# Substitutions in a minibinder against RuvC

A phenylalanine projects from a helix of the Holliday junction nuclease RuvC from Bacillales, one turn along from a glycine. The surface around it is the target site for a 65-residue minibinder. All structures here are generated by a model, and all effects on binding are predicted from them rather than measured.

Target sequence: MQLTNESTIMGIDASLTSTGVAITTFEQKIVILHTIKTNADTPIHKRIHFVYMELEKIIDENYVQLILCENNYTGGSKEVNWVIGIIFLIAANKGIEIKTYAPTSIKKAITGNGRASKKEIKPAIHKIYGELRTNEHVRDALAIIHCYFAKEEG

Starting binder: MKFFFDNPQYMLDAIIMAIDALAEGGGPKGPFVEKAKKLAKKFLEQIEKEISPETAEKLKKLLAQ

Predicted complex (target, then binder):
């Protein structure tokens, strides 16, 4: 059962094929872990539209007040930037704050090492949030949320 | 939405890339594409002072298609 009117934070690991979504309370307690998948054989505009609809639904259903994602200024694929653009459209429409973090900042916040490998990320996430049945994309979304709490909330 | 965006030029570029990709299959007159353009224009108005005038004008023209 989800509490009525409880505000939440969403972390998003943007990917056109497999977007990781994590939602926590402002006390960093997990509410939702989800993956939005699209098939690479589906036309690109339909995949982007589907991601928009799924994110908008999740945001509305969970009273999301802050959205967190990785910035992609120099190294991101166009597919990642399409999803980031969709996230910004939703946020602009709903008046929701977005914060972005560099990949190195996220890795440093969860492991102490800004160049941590994926093999280092999983155990670090389990140390922070407990043992979880997750995939890589959801763990990356949870990592972004932890970065926020480590840097912004103090 | 003044506080929302640490790098408004990057964020607007990502929005425009998404709109272009959405238009690929349905063209610029599709109802979802038109909704996305309207939202992008609203966002541009909020951040226009934080980007160069040349960039703002280019994006206004692109969104007016």
């Amino acid at each position: 059962m989800q509490l009525t009117n409880e505000s939440t934070i969403m972390g998003i690991d943007a990917s056109l094929t497999s977007t990781g979504v994590a939602i926590t309370t402002f006390e960093q307690k997990i509410v939702i872990l989800h993956t939005i998948k699209t098939n690479a054989d589906t036309p690109i505009h339909k995949r982007i539209h589907f991601v928009y609809m799924e994110l908008e639904k999740i945001i509305d259903e969970n009273y999301v007040q802050l959205i967190l994602c990785e910035n992609n200024y120099t190294g991101g694929s166009k597919e990642v930037n399409w999803v980031i653009g969709i996230i910004f459209l939703i946020a602009a429409n709903k008046g929701i704050e977005i914060k972005t973090y560099a990949p190195t900042s996220i890795k440093k916040a969860i492991t102490g090492n800004g160049r941590a490998s994926k093999k280092e990320i999983k155990p670090a996430i389990h140390k922070i949030y407990g043992e979880l049945r997750t995939n890589e994309h959801v763990r990356d979304a949870l990592a972004i949320i932890h970065c926020y709490f480590a840097k912004e909330e103090g | 939405m003044k506080f929302f965006f640490d790098n408004p030029q990057y964020m607007l570029d990502a929005i425009i890339m998404a709109i272009d990709a959405l238009a690929e299959g349905g063209g610029p007159k599709g109802p979802f594409v038109e909704k996305a353009k309207k939202l992008a224009k609203k966002f541009l108005e909020q951040i226009e002072k934080e980007i160069s005038p040349e960039t703002a004008e280019k994006l206004k023209k692109l969104l007016a298609q």

The phenylalanine is the target's F88, and the glycine is G85. Binder helix 1 lies along this stretch and reaches target H45 and I48, while helix 2 meets target H49, Y52, A92 and N93. Each variant is made from, and compared with, the baseline, meaning the best design so far.

## 1. A18Q

The model output for A18Q is greatly impaired binding. Binder A18, in helix 1, rests against target W82 and G85, and with glutamine there is no reliable pose. Glycine has no side chain, so the helices can approach closely, probably leaving too little room for a long, polar residue.

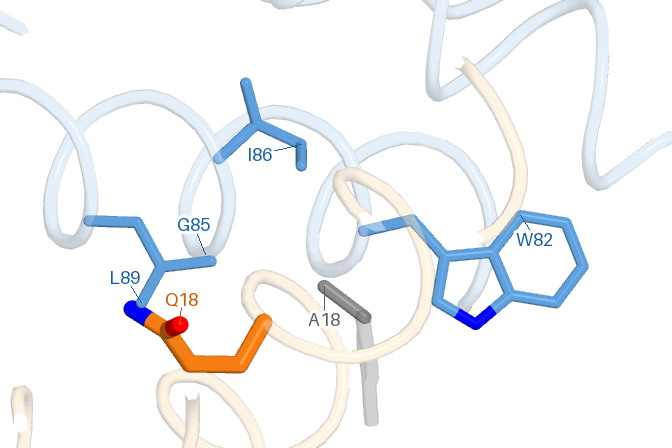
A18Q laid onto the baseline pose near target W82, G85, I86 and L89, with the old side chain gray, the new one orange and target residues blue. Each close-up shows one of several predicted models, with close polar atoms joined by dashes; some don't hold up in repeat predictions, and the text doesn't count them.

## 2. F3R, F4Y and M11L

The binder carrying F3R, F4Y and M11L falls far short of the baseline in predicted binding. In the binder's opening loop, F3 has no steady partner and F4 touches target E97, while M11 in helix 1 meets target F88. The variant cannot be placed with confidence, so the contacts do not show which substitution is responsible.

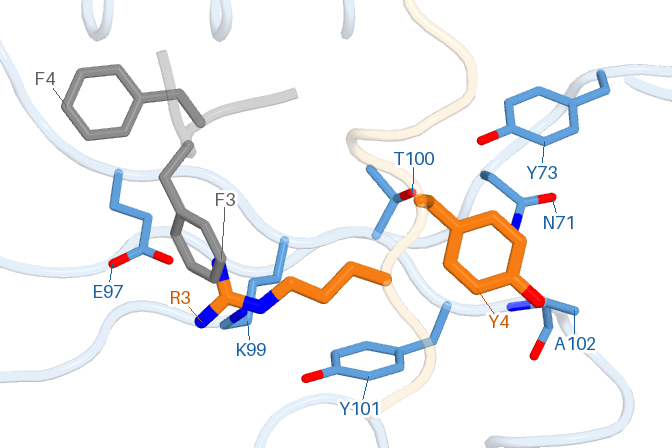
F3R and F4Y laid onto the baseline pose, near target Y73, E97, K99 and T100.

## 3. E24R

With E24R, the binder is expected to bind much as before. Neither side chain at this helix 1 position makes lasting contact with the target, which may explain why reversing the charge matters so little. The starting design remains the baseline.

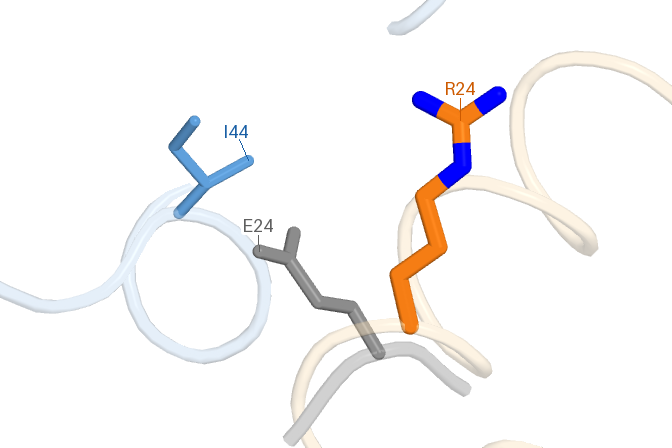
E24R, with target I44.

## 4. I15Y and L22H

For the I15Y and L22H variant, the computed verdict is a much weaker binder. In helix 1, I15 covers target G85, F88 and L89, and L22 meets target H45 and I48. No dependable pose emerges after the change. Both substitutions put polar rings where aliphatic side chains fitted, and either could disturb the packing.

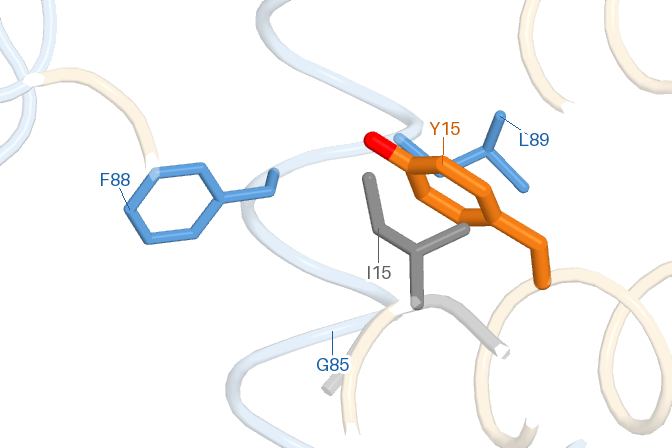
I15Y, with target G85, F88 and L89.

## 5. A14L and F32N

Together, A14L and F32N are predicted to impair binding severely. Binder A14 in helix 1 touches target I84, and binder F32 in helix 2 lies against target H49 and Y52. The variant has no convincing pose. Losing the packing between aromatic rings is a plausible cause, though the two substitutions are not separated here.

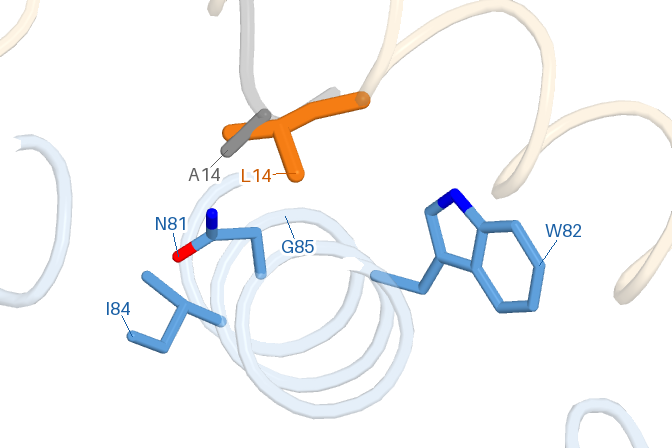
A14L, with target N81, W82, I84 and G85.

## 6. G26F

Modelling G26F gives greatly improved binding. Binder G26 in helix 1 only grazes target H45, whereas phenylalanine lies against H45, K46 and H49. Elsewhere, binder D6 gains contact with target K99, and binder Q9 with target Y73. The gain may come from covering the histidine patch, from steadying the helix by replacing a flexible glycine, or both. G26F joins the baseline.

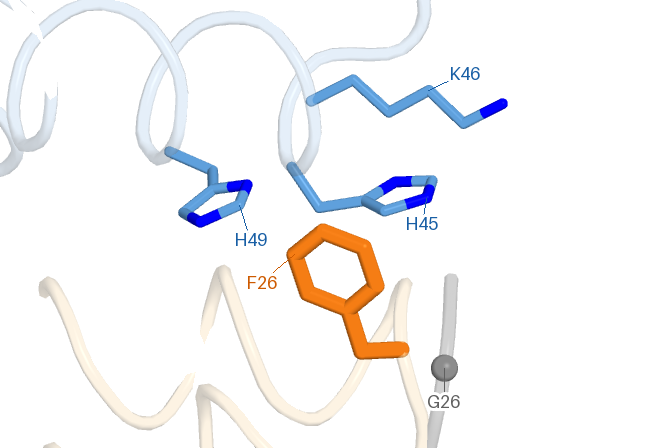
G26F, with target H45, K46 and H49.

## 7. L22F, F32I and L39M

Carrying L22F, F32I and L39M, the binder badly underperforms the baseline in modelled binding. Binder F22 keeps target I48 but trades H45 for H49 and I86. Binder I32 keeps target H49 and loses Y52. In helix 2, M39 adds target Y52 and I90 to the L89 and N93 that leucine reaches, while binder F4 and D6 lose contacts. The reshaped side chains may fit less well despite their new partners, and none is kept.

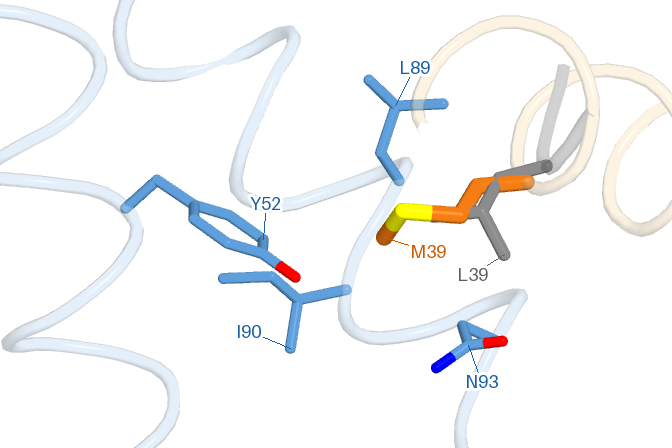
L39M, with target Y52, L89, I90 and N93.

## 8. I15M, D20E and F43Q

With I15M, D20E and F43Q, the binder is predicted to bind more tightly. Binder M15 holds target F88 and L89 but gives up G85. Position 20 in helix 1 stays off the target, and Q43 in helix 2 touches target A92 as phenylalanine does. Binder M17 and A36 gain contact with target W82 and L89, respectively. Unbranched methionine may let the helices settle better, but its effect is not isolated. All three substitutions are carried forward.

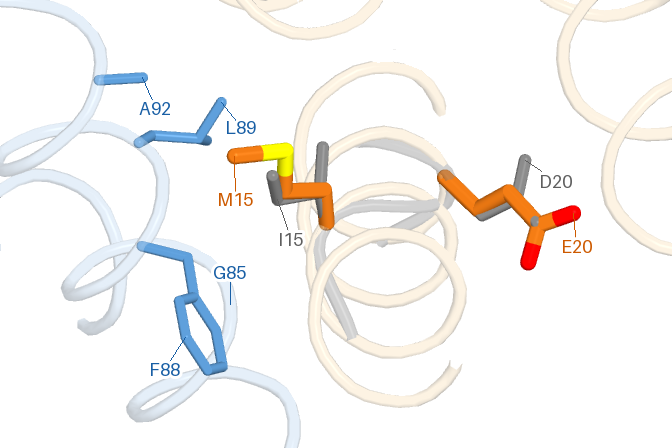
I15M and D20E, with target G85, F88, L89 and A92.

## 9. K35M

The predicted verdict on K35M is a roughly equivalent binder. Binder K35 in helix 2 brushes target Y52, E56 and N93, whereas methionine settles against Y52. The added packing may be offset by losing a positive charge near E56. The baseline keeps lysine.

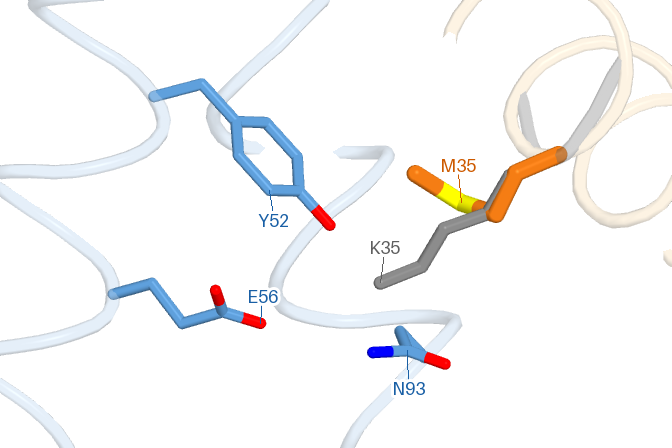
K35M, with target Y52, E56 and N93.

## 10. A14L and L39I

A14L with L39I is expected to improve binding. Binder L14 meets target I84 and F88, as alanine does in the baseline, and binder I39 adds target A92 to L89 and N93. Binder K35 forms a salt bridge with target E56 and binder F5 reaches target T100, although binder D6 and Y10 lose hydrogen bonds.

A closer hydrophobic fit may be the cause, and both substitutions enter the baseline. Since leucine is accepted at position 14 here, F32N looks the likelier problem in variant 5.

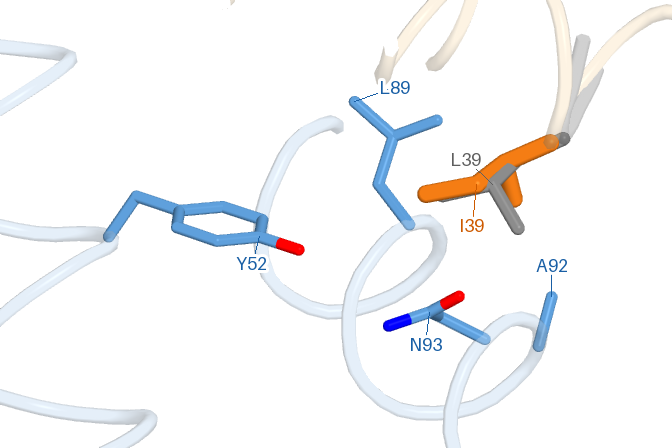
L39I, with target Y52, L89, A92 and N93.

## 11. M11A, M17E and F26E

The model output for M11A, M17E and F26E is essentially unaltered binding. Binder A11 still reaches target F88. In helix 1, E17 only skims target N81 and W82, where methionine rests on N81. Binder E26 loses target K46 and H49 and hardly meets H45.

The contacts do not explain why this costs so little. Perhaps the benefit of G26F lies partly in removing glycine, or the other substitutions compensate. The baseline stands.

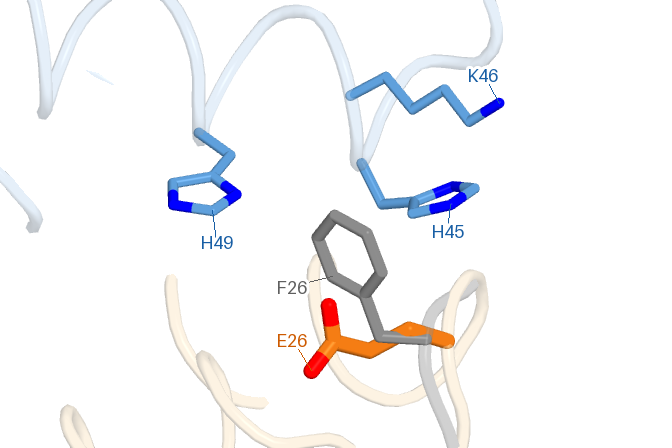
F26E, with target H45, K46 and H49.

## 12. A18F and F32N

The binder bearing A18F and F32N trails the baseline in predicted binding. Binder A18 touches only target G85, while F18 also reaches I48, Y52, I86 and L89. Binder N32 hydrogen-bonds to target H49 but loses Y52. Binder L22 and A36 come away from target H45 and L89, which suggests that the new ring displaces its neighbours, although F32N may share the blame.

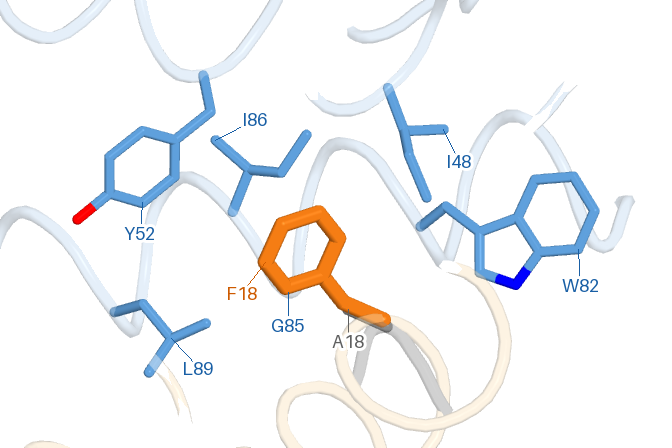
A18F, with target I48, Y52, W82, G85, I86 and L89.

## 13. L14S and M17Q

With L14S and M17Q, modelled binding stays about the same. Binder S14 retains target I84 and F88, and binder Q17 adds a hydrogen bond to the existing contact with target N81. Position 14 seems not to need a large hydrophobic side chain, unless that bond makes up the difference. Neither substitution is kept.

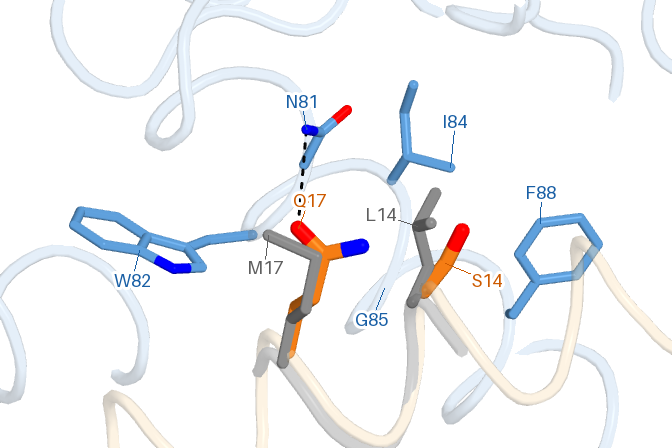
L14S and M17Q, with target N81, W82, I84, G85 and F88.

## 14. M15Y, L22F and K35Q

For M15Y, L22F and K35Q, the computed verdict is a heavily impaired binder. Binder Y15 keeps target F88 and L89, binder F22 exchanges target H45 for I86, and binder Q35 loses the salt bridge to target E56. Binder F26, A36 and I39 also shed contacts. Bulkier rings may prop the interface apart, which would agree with variants 4 and 7.

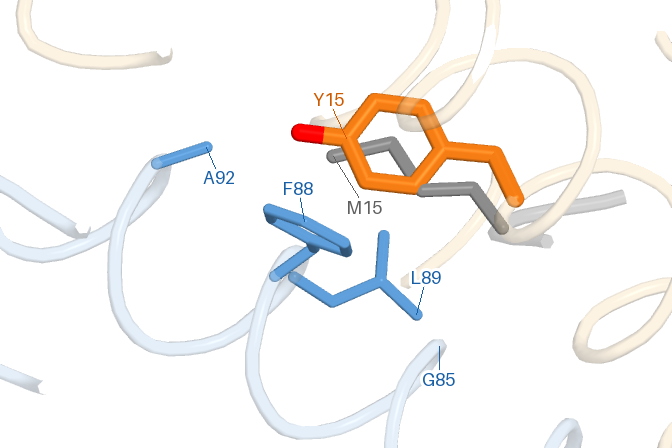
M15Y, with target G85, F88, L89 and A92.

## 15. A18M and F26H

A18M with F26H is predicted to weaken binding. Binder M18 spreads beyond target G85 to I48, W82, I86 and L89, while binder H26 keeps only target H45. Either could contribute, but variant 11 tolerates a similar loss at position 26, so crowding at position 18 is the likelier explanation.

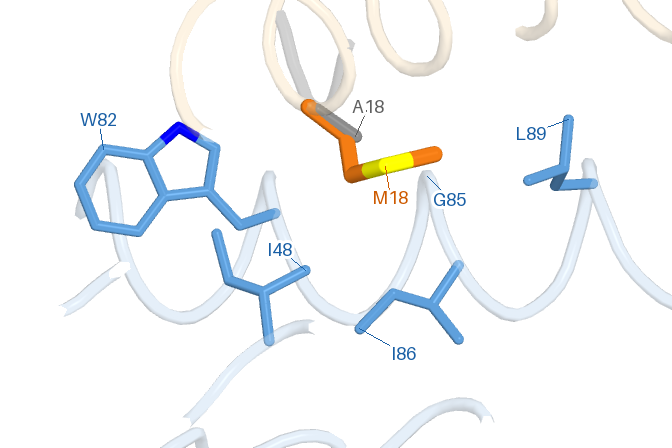
A18M, with target I48, W82, G85, I86 and L89.

## 16. E34Q

Modelling E34Q shows little change in binding. This helix 2 position has no steady target partner as either acid or amide, so its charge probably matters little. Binder L14 picks up target N81 without evident benefit, and the baseline keeps E34.

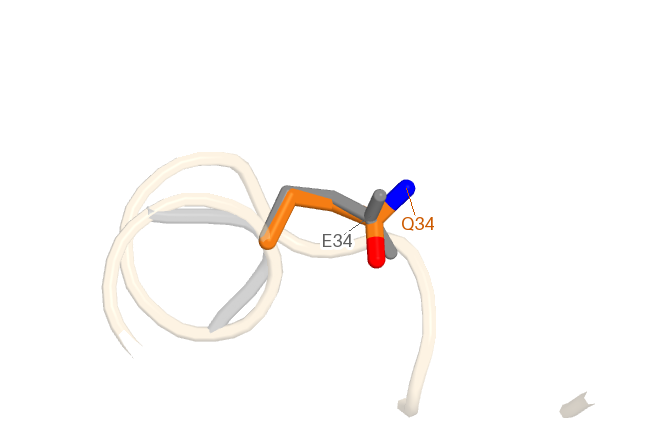
E34Q, with no target residue close enough to be drawn.

## 17. Y10I

The binder carrying Y10I roughly matches the baseline in predicted binding. In helix 1, Y10 lies against target N71, Y73 and F88 and hydrogen-bonds to N72, whereas isoleucine keeps only Y73. Meanwhile, binder F4 gains contact with target A91 and A92 and a backbone hydrogen bond to I98, which may compensate. Tyrosine stays in the baseline.

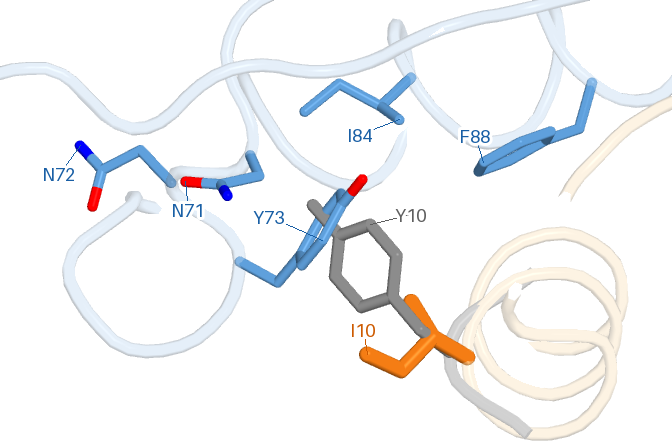
Y10I, with target N71, N72, Y73, I84 and F88.

## 18. A21K and L22E

With A21K and L22E, the binder is expected to bind far more weakly. In helix 1, A21 sits against target W82, and L22 against target H45 and I48. The variant yields no trustworthy pose. Burying charges against tryptophan and isoleucine is probably costly, though neither substitution is tested alone.

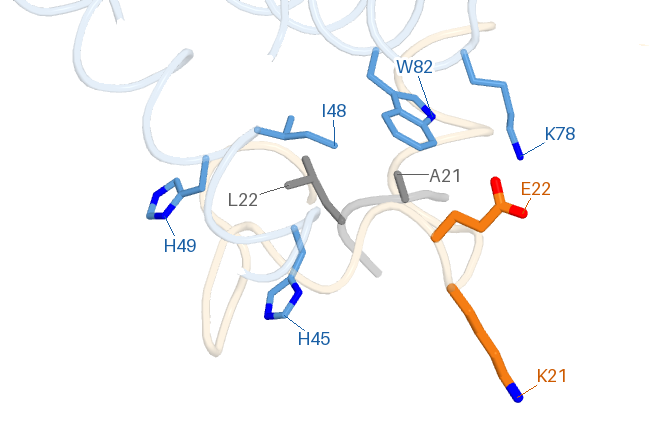
A21K and L22E laid onto the baseline pose, near target H45, I48, H49, K78 and W82.

## The best design and what RuvC wants

The best design is variant 10, which carries A14L, I15M, D20E, G26F, L39I and F43Q. Its interface is modelled with confidence, and its predicted binding is far better than that of the start.

Final binder: MKFFFDNPQYMLDLMIMAIEALAEGFGPKGPFVEKAKKIAKKQLEQIEKEISPETAEKLKKLLAQ

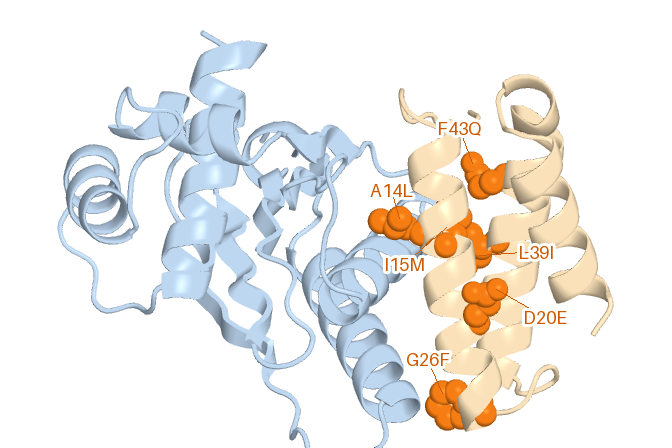
The whole final complex, with the target pale blue, the binder pale orange and side chains that differ from the start as orange spheres.

The predictions favor a binder helix lying close against target G85, with alanine at binder position 18. Around it they favor methionine at 15 against target F88 and L89, alanine at 21 against target W82, and leucine at 22 against target H45 and I48. On helix 2, they prefer phenylalanine at 32 against target H49 and Y52, and isoleucine at 39 against target L89, A92 and N93. Except at position 18, these preferences rest on combined substitutions.

The clearest single gain comes from replacing glycine at binder position 26 with phenylalanine, beside target H45, K46 and H49, although the ring may be dispensable. Binder positions 10, 11, 14, 17 and 35 accept quite different side chains, and charge matters little at 24 and 34.

The predictions argue against enlarging binder position 18, and against variants with tyrosine at 15, rings at 22, charges at 21 and 22, or no aromatic ring at 32. At this site, a close fit appears to matter more than reaching additional target residues.